Scientist: The target is the HU family DNA-binding protein from Acidithiobacillus ferridurans.

Target sequence: MNKQELISIITKTTNLSTANADAAVRALTEVISTALTNGDTVTISGFGTFATNERAARTGRNPATGESIEIPAKKAISFKPSKTLREAINT

Starting minibinder: GISEKDADRFARMQARQQMRDARKKLKDPRKLEEMRRMLREERRQLLEMARRGASAGEILEFLLAKIIENDRFIKENAQ

Backbone model:
Amino acid sequence: MNKQELISIITKTTNLSTANADAAVRALTEVISTALTNGDTVTISGFGTFATNERAARTGRNPATGESIEIPAKKAISFKPSKTLREAINT
Amino acid sequence: GISEKDADRFARMQARQQMRDARKKLKDPRKLEEMRRMLREERRQLLEMARRGASAGEILEFLLAKIIENDRFIKENAQ
């Protein structure tokens, strides 16, 4: 399922116009993306929690040369499903 | 939180989209001007929410509620 298919489904199942179904999807993705970029979490009840994780900078080794290298801090996005969602996919 | 800069970006993005739709459907210049006023007030409120430290969830809820309200206004005043 892609964005356009999601907009089409929202338009068909709600009283929203296509333009405003698109606006709703944009608001959802923009706000969630911005929150995660700022290090905030986003929790949707019954679905799950989006969060960012940060791994500290560390020293590693180049496997090709054996030389010591700096591995910079890195951010990653995680999703923790709610209990409801985890149970739903196993029924 | 959502910063004032991010809130302003969200408000401008939404206003552009809403005005595009309104221009297609609202033929009365008075109704178009009313839509502009509604969107300016929406922006003011969103910036105030950001200033008071509103959560991302509160900001999203506000944006979605305004999309629904604006959709109704356009439908009720189209022709």
């Amino acid at each position: 399922m892609n964005k356009q298919e999601l907009i089409s489904i929202i338009t068909k199942t709600t009283n929203l116009s296509t333009a405003n179904a698109d606006a709703a999807v944009r608001a959802l993705t923009e706000v969630i993306s911005t929150a995660l970029t700022n290090g905030d979490t986003v929790t949707i009840s019954g679905f799950g929690t989006f969060a960012t994780n940060e791994r500290a900078a560390r020293t590693g080794r180049n496997p090709a040369t054996g030389e010591s290298i700096e591995i910079p801090a890195k951010k990653a996005i995680s999703f923790k499903p709610s209990k409801t969602l985890r149970e739903a996919i196993n029924t | 939180g959502i910063s004032e800069k991010d809130a302003d970006r969200f408000a401008r993005m939404q206003a552009r989209q809403q005005m595009r739709d309104a221009r297609k459907k609202l033929k009365d210049p008075r109704k178009l001007e009313e839509m502009r006023r509604m969107l300016r007030e929406e922006r003011r409120q969103l910036l105030e929410m950001a200033r008071r430290g509103a959560s991302a969830g509160e900001i999203l809820e506000f944006l979605l509620a305004k999309i629904i309200e604006n959709d109704r206004f356009i439908k009720e005043n189209a022709q």

Every structure and outcome here is computed, and none comes from a binding measurement.

What happens with tyrosine in place of Phe10, in the binder's first helix?

Colleague: It is predicted to weaken binding. Phe10 rests against the target's Glu30, Val31 and Thr34, whereas the variant cannot be placed reliably. The added hydroxyl may be hard to accommodate there.

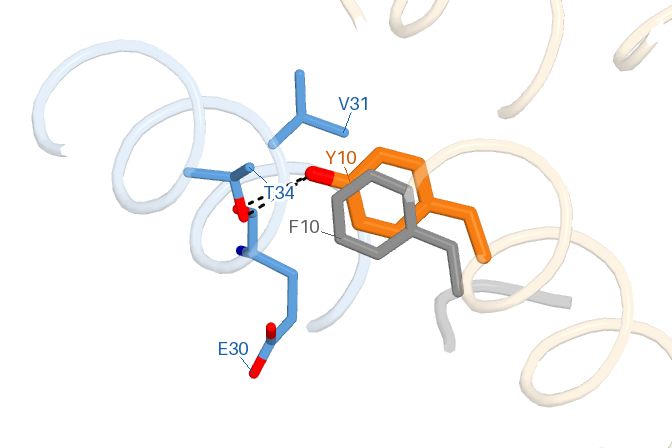
Tyrosine in place of Phe10 near Glu30, Val31 and Thr34, with the old side chain gray, the new one orange and target residues blue. These views use one predicted model apiece and draw its polar contacts as dashes; some don't hold up in repeat predictions, and the text doesn't count them.

Scientist: And methionine in place of Leu64, in the third helix?

Colleague: That is predicted to be tolerated. Leucine touches the target's Ala24, and the longer methionine also reaches Leu28, without a clear benefit. The starting design remains the reference.

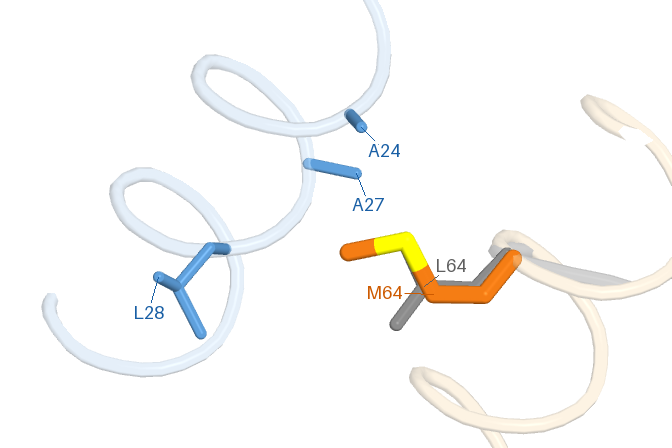
Methionine in place of Leu64, with the target's Ala24, Ala27 and Leu28.

Scientist: What about glycine in place of Ala56 and phenylalanine in place of Leu60, both in that helix?

Colleague: The variant is expected to be a weaker binder, and its position on the target is uncertain. Ala56 only grazes the target, but Leu60 fits against its Ala27, Leu28 and Val31. A ring might crowd that patch, or glycine might loosen the helix.

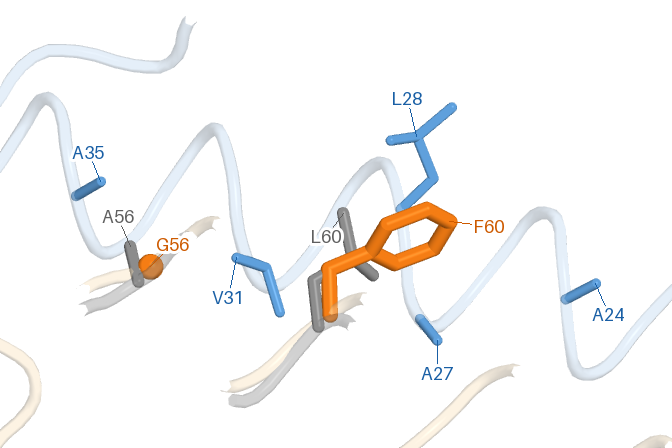
Phenylalanine in place of Leu60 and glycine in place of Ala56, with the target's Ala24, Ala27, Leu28, Val31 and Ala35.

Scientist: Methionine in place of Leu60, with valine in place of Lys75 farther along?

Colleague: Together they are predicted to diminish binding sharply, and no dependable arrangement emerges. Valine cannot reproduce the lysine's hydrogen bond to the backbone of the target's Asn15, and methionine may fit less snugly than leucine.

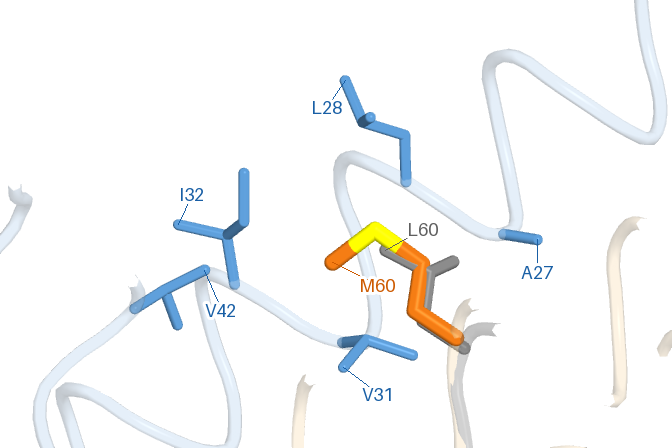
Methionine in place of Leu60, with the target's Ala27, Leu28, Val31, Ile32 and Val42.

Scientist: Asparagine in place of Leu60, and lysine in place of Ile67?

Colleague: This is predicted to be very damaging, again without a trustworthy complex. Ile67 lies against the target's Asn20, Ala23 and Ala24. Both replacements put polar groups on a largely nonpolar face, where burying them is probably costly.

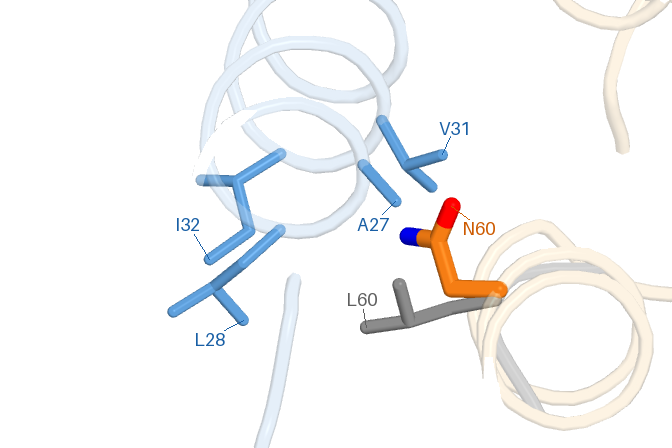
Asparagine in place of Leu60, overlaid on the earlier design's pose, with the target's Ala27, Leu28, Val31 and Ile32.

Scientist: How does phenylalanine in place of Ile68, also in the third helix, fare?

Colleague: It is predicted to strengthen binding, and becomes the reference. Isoleucine hardly reaches the target's Leu16, while the ring meets both Leu16 and Thr14, probably burying more nonpolar surface.

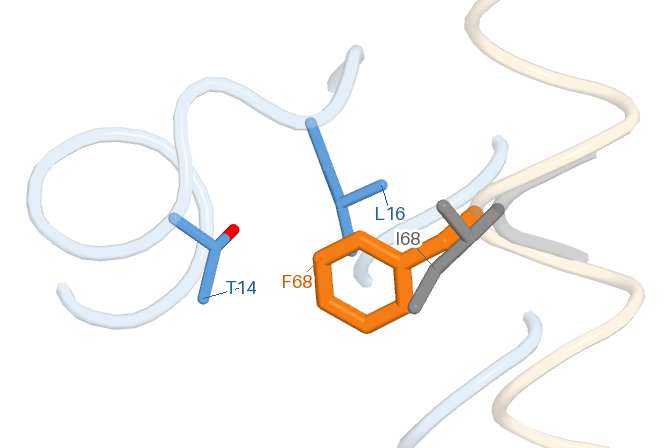
Phenylalanine in place of Ile68, with the target's Thr14 and Leu16.

Scientist: On that background, tyrosine in place of Phe10 and alanine in place of Leu60?

Colleague: Expect a much weaker binder, with no reliably modelled complex. Both original residues contact the target's Val31. Tyrosine is already unfavorable alone, and alanine probably leaves a gap.

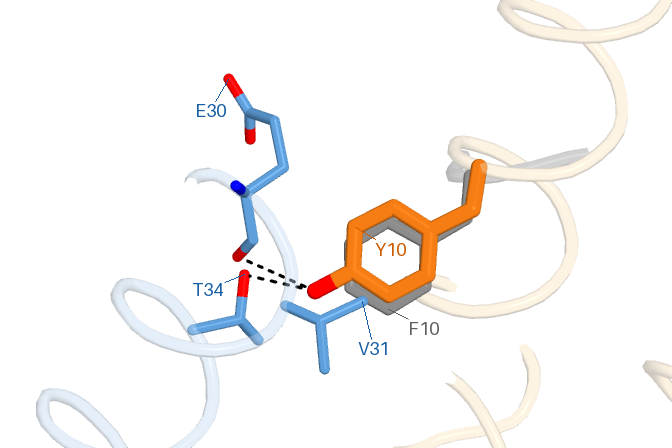
Tyrosine in place of Phe10, with the target's Glu30, Val31 and Thr34.

Scientist: Suppose we put serine in place of Gly1, leucine in place of Phe10, histidine in place of Gln17 and valine in place of Phe68?

Colleague: That is predicted to weaken binding greatly. Leu10 keeps only the target's Glu30, and Val68 loses Thr14 and scarcely meets Leu16. In the opening loop, Ser1 retains a backbone hydrogen bond with the target's Asp40 but not Asn38. In the first helix, His17 trades a hydrogen bond to the target's Asp22 for packing. Losing both rings seems the likeliest cause.

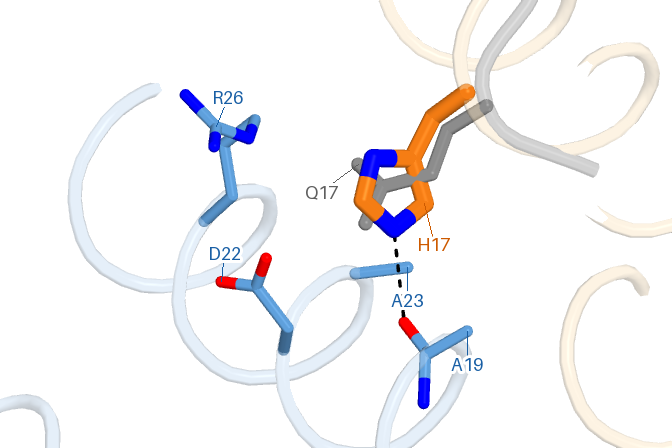
Histidine in place of Gln17, with the target's Ala19, Asp22, Ala23 and Arg26.

Scientist: Asparagine in place of Gln17, and methionine in place of Leu63 in the third helix?

Colleague: The pair is predicted to be tolerated, and the reference stands. The shorter asparagine gives up hydrogen bonds to the target's Ala19 backbone and Asp22, suggesting they matter little. Methionine touches the target's Ala27, as leucine does.

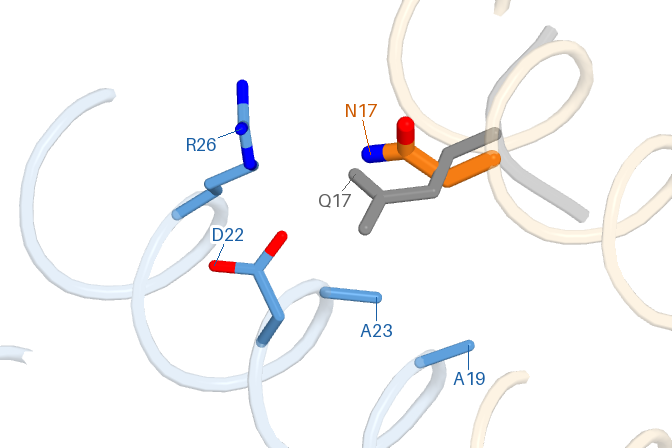
Asparagine in place of Gln17, with the target's Ala19, Asp22, Ala23 and Arg26.

Scientist: Tyrosine in place of Ile2 in the loop, with glutamate in place of Met13 in the first helix?

Colleague: They are predicted to be highly damaging. Tyr2 keeps the target's Thr34 and adds a hydrogen bond to Glu30, but Glu13 loses methionine's contact with Glu30, plausibly through charge repulsion. The interface also shifts, drawing the binder's Phe10 off the target's Val31.

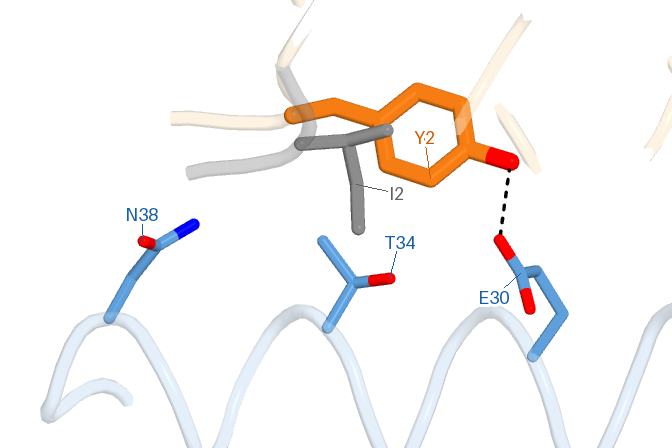
Tyrosine in place of Ile2, with the old binder overlaid on the new pose, near the target's Glu30, Thr34 and Asn38.

Scientist: Serine in place of Gly1, and asparagine in place of Asp21 in the first helix?

Colleague: This variant is predicted to boost binding and is the new reference. Asp21 leans on the target's Ala19, whereas Asn21 hydrogen bonds to its Asn20. Yet Ser1 lacks glycine's bond to the target's Asn38, and the binder's Gln17 loses contacts, so the gain is not fully explained.

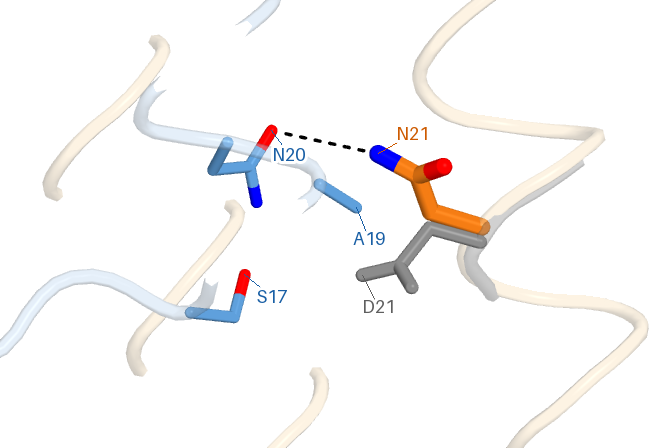
Asparagine in place of Asp21, with the target's Ser17, Ala19 and Asn20.

Scientist: What of arginine in place of Met13, histidine in place of Gln17, glutamate in place of Asn21 and isoleucine in place of Leu60?

Colleague: The set is predicted to be advantageous and carries forward. Arg13 turns simple packing on the target's Glu30 into a salt bridge. His17 settles against the target's Ala19 and Ala23 and hydrogen bonds to Asn20, while Glu21 exchanges its bond to Asn20 for contact with Ala19. Ile60 keeps the target's Leu28 and Val31, leaving Ala27 to the binder's Leu63. No single replacement can take the credit.

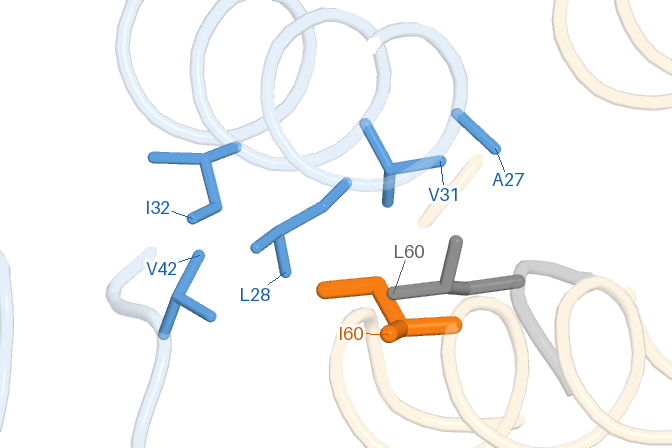
Isoleucine in place of Leu60, with the target's Ala27, Leu28, Val31, Ile32 and Val42.

Scientist: Isoleucine in place of Ser1, phenylalanine in place of Leu63, isoleucine in place of Leu64 and tyrosine in place of Phe68?

Colleague: These are predicted to diminish binding severely. All four keep their partners, and Phe63 even adds the target's Val31, so the contacts don't explain the loss.

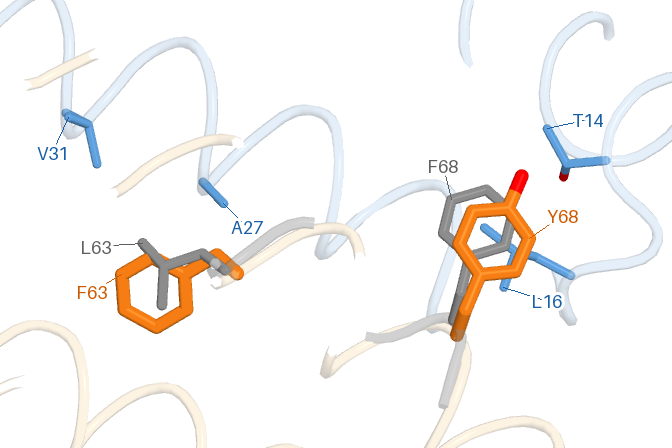
Tyrosine in place of Phe68 and phenylalanine in place of Leu63, with the target's Thr14, Leu16, Ala27 and Val31.

Scientist: Histidine in place of Lys25, in the first helix?

Colleague: It is predicted to be tolerated, leaving the reference unchanged. Lysine only brushes the target's Ser17 and histidine makes no lasting contact, so the position looks peripheral.

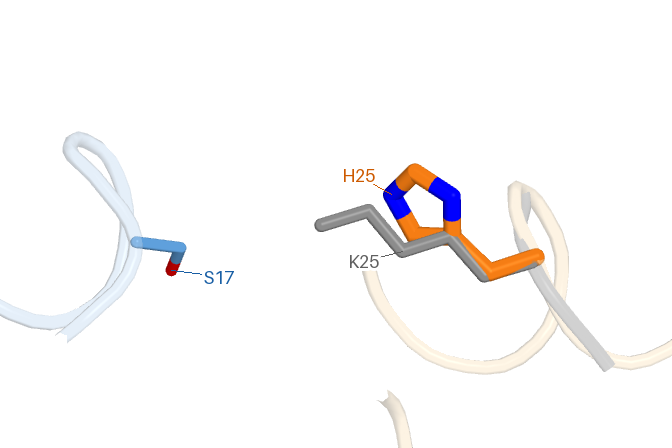
Histidine in place of Lys25, with the target's Ser17.

Scientist: Histidine in place of Ser1, alanine in place of Phe10, leucine in place of Arg13 and alanine in place of Leu64?

Colleague: The variant is expected to be a far weaker binder, and has no convincing placement. It removes the salt bridge to the target's Glu30 and shrinks two nonpolar side chains, probably sacrificing support from both helices.

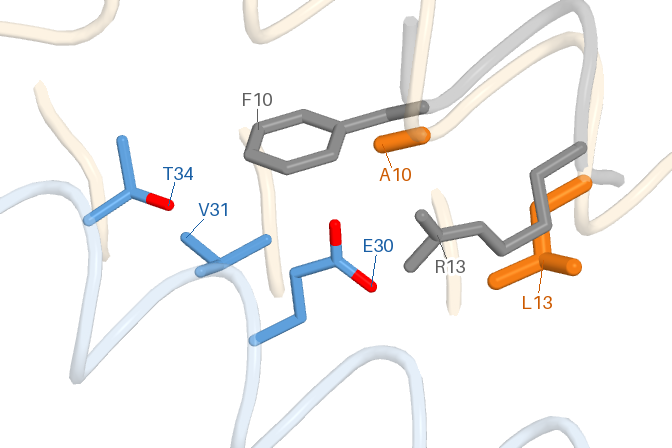
Alanine in place of Phe10 and leucine in place of Arg13, with the target's Glu30, Val31 and Thr34.

Scientist: Glutamate in place of Asp6 in the first helix, with methionine in place of Leu64?

Colleague: This is predicted to strengthen binding and takes over as the reference. Like aspartate, Glu6 touches the target's Thr34 and hydrogen bonds to Asn38. Met64 extends from the target's Ala24 onto Ala27 and Leu28, and the binder's loop gains contacts. Methionine alone is neutral in the starting design, so the benefit may depend on glutamate or the changed background.

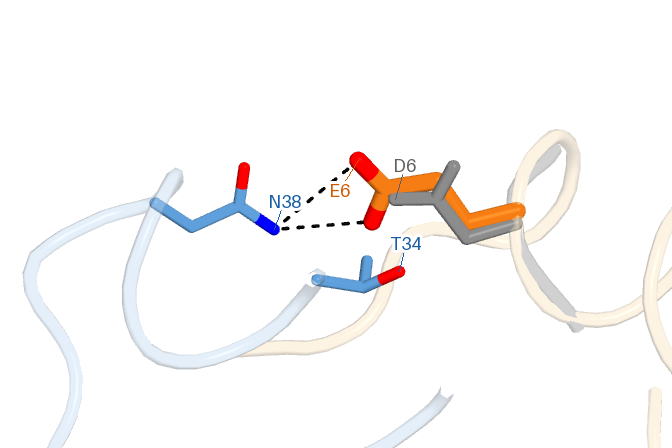
Glutamate in place of Asp6, with the target's Thr34 and Asn38.

Scientist: Asparagine in place of Asp71, in the third helix?

Colleague: That is predicted to be damaging. Aspartate hydrogen bonds to the target's Asn20 and to both the backbone and side chain of Ser17. Asparagine adds a bond to the target's Asn15 backbone but loses the Ser17 side chain. A charged acceptor probably suits this loop better.

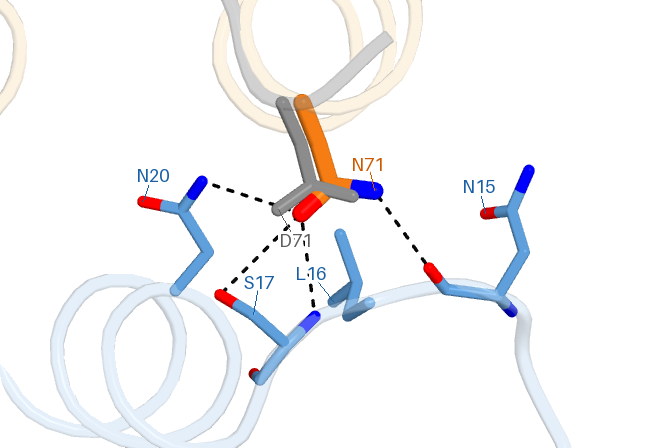
Asparagine in place of Asp71, with the target's Asn15, Leu16, Ser17 and Asn20.

Scientist: Glutamate in place of Ser1, and tyrosine in place of Arg13?

Colleague: The pair is predicted to weaken binding. Glu1 keeps the loop's backbone bonds but brings negative charge near the target's Asp40. Tyr13 hydrogen bonds to the target's Arg26, relieving a close pairing of positive charges, but abandons Glu30. The binder's Arg9 takes up that salt bridge, apparently without compensating fully.

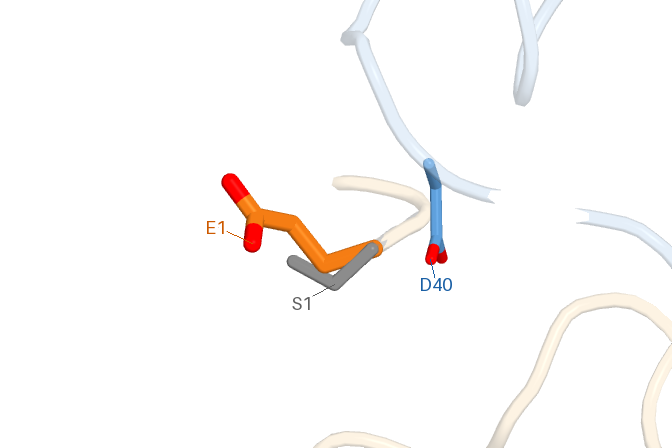
Glutamate in place of Ser1, with the target's Asp40.

Scientist: Valine in place of Ile2, tyrosine in place of Gln14 in the first helix, alanine in place of Met64 and phenylalanine in place of Ile67?

Colleague: They are predicted to diminish binding greatly. Val2 loses the target's Thr34 and Ala35, and Ala64 loses Ala24, Ala27 and Leu28. Tyr14 drops an already faint contact. Phe67 picks up the target's Ala27, but that seems a poor exchange for the lost packing.

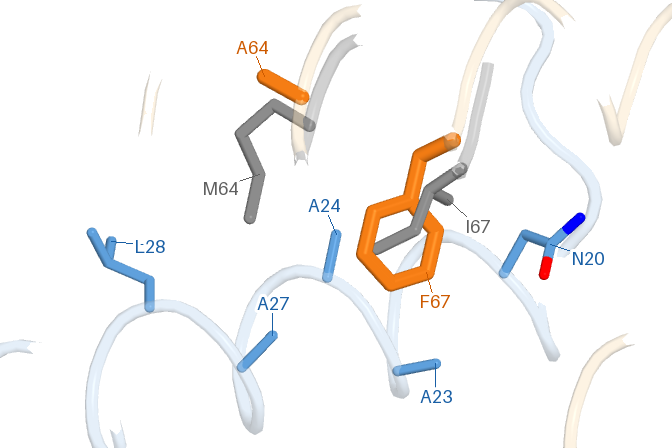
Phenylalanine in place of Ile67 and alanine in place of Met64, with the target's Asn20, Ala23, Ala24, Ala27 and Leu28.

Scientist: Which design is best overall?

Colleague: The reference carrying Ser1, Glu6, Arg13, His17, Glu21, Ile60, Met64 and Phe68. It is expected to be a much stronger binder than the start, with a confidently modelled interface.

Its sequence: SISEKEADRFARRQARHQMREARKKLKDPRKLEEMRRMLREERRQLLEMARRGASAGEIIEFLMAKIFENDRFIKENAQ

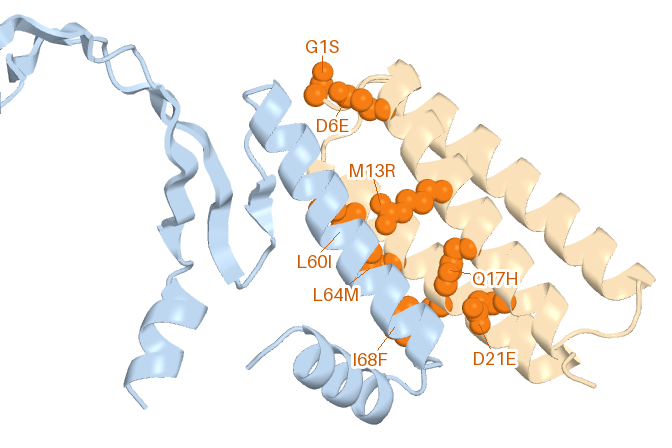
The final complex, with the target pale blue, the binder pale orange and side chains differing from the start as orange spheres.

Scientist: So what does this target want?

Colleague: The predictions favor nonpolar coverage of its helix from Ala23 to Thr34. The binder supplies phenylalanine at 10, leucine or isoleucine at 60, leucine or methionine at 64 and isoleucine at 67, with phenylalanine at 68 reaching the target's Thr14 and Leu16.

Around that core, they favor aspartate at 71 for the target's Ser17 and Asn20. Less certainly, they favor arginine at 13 for its Glu30 and glutamate at 6 for its Asn38. Binder positions 17 and 25 look more permissive.

They disfavor tyrosine at 10 and asparagine at 71, each tested alone. Combined replacements also argue against shrinking the core side chains, making them polar, or facing the target's Glu30 with an acid at 13.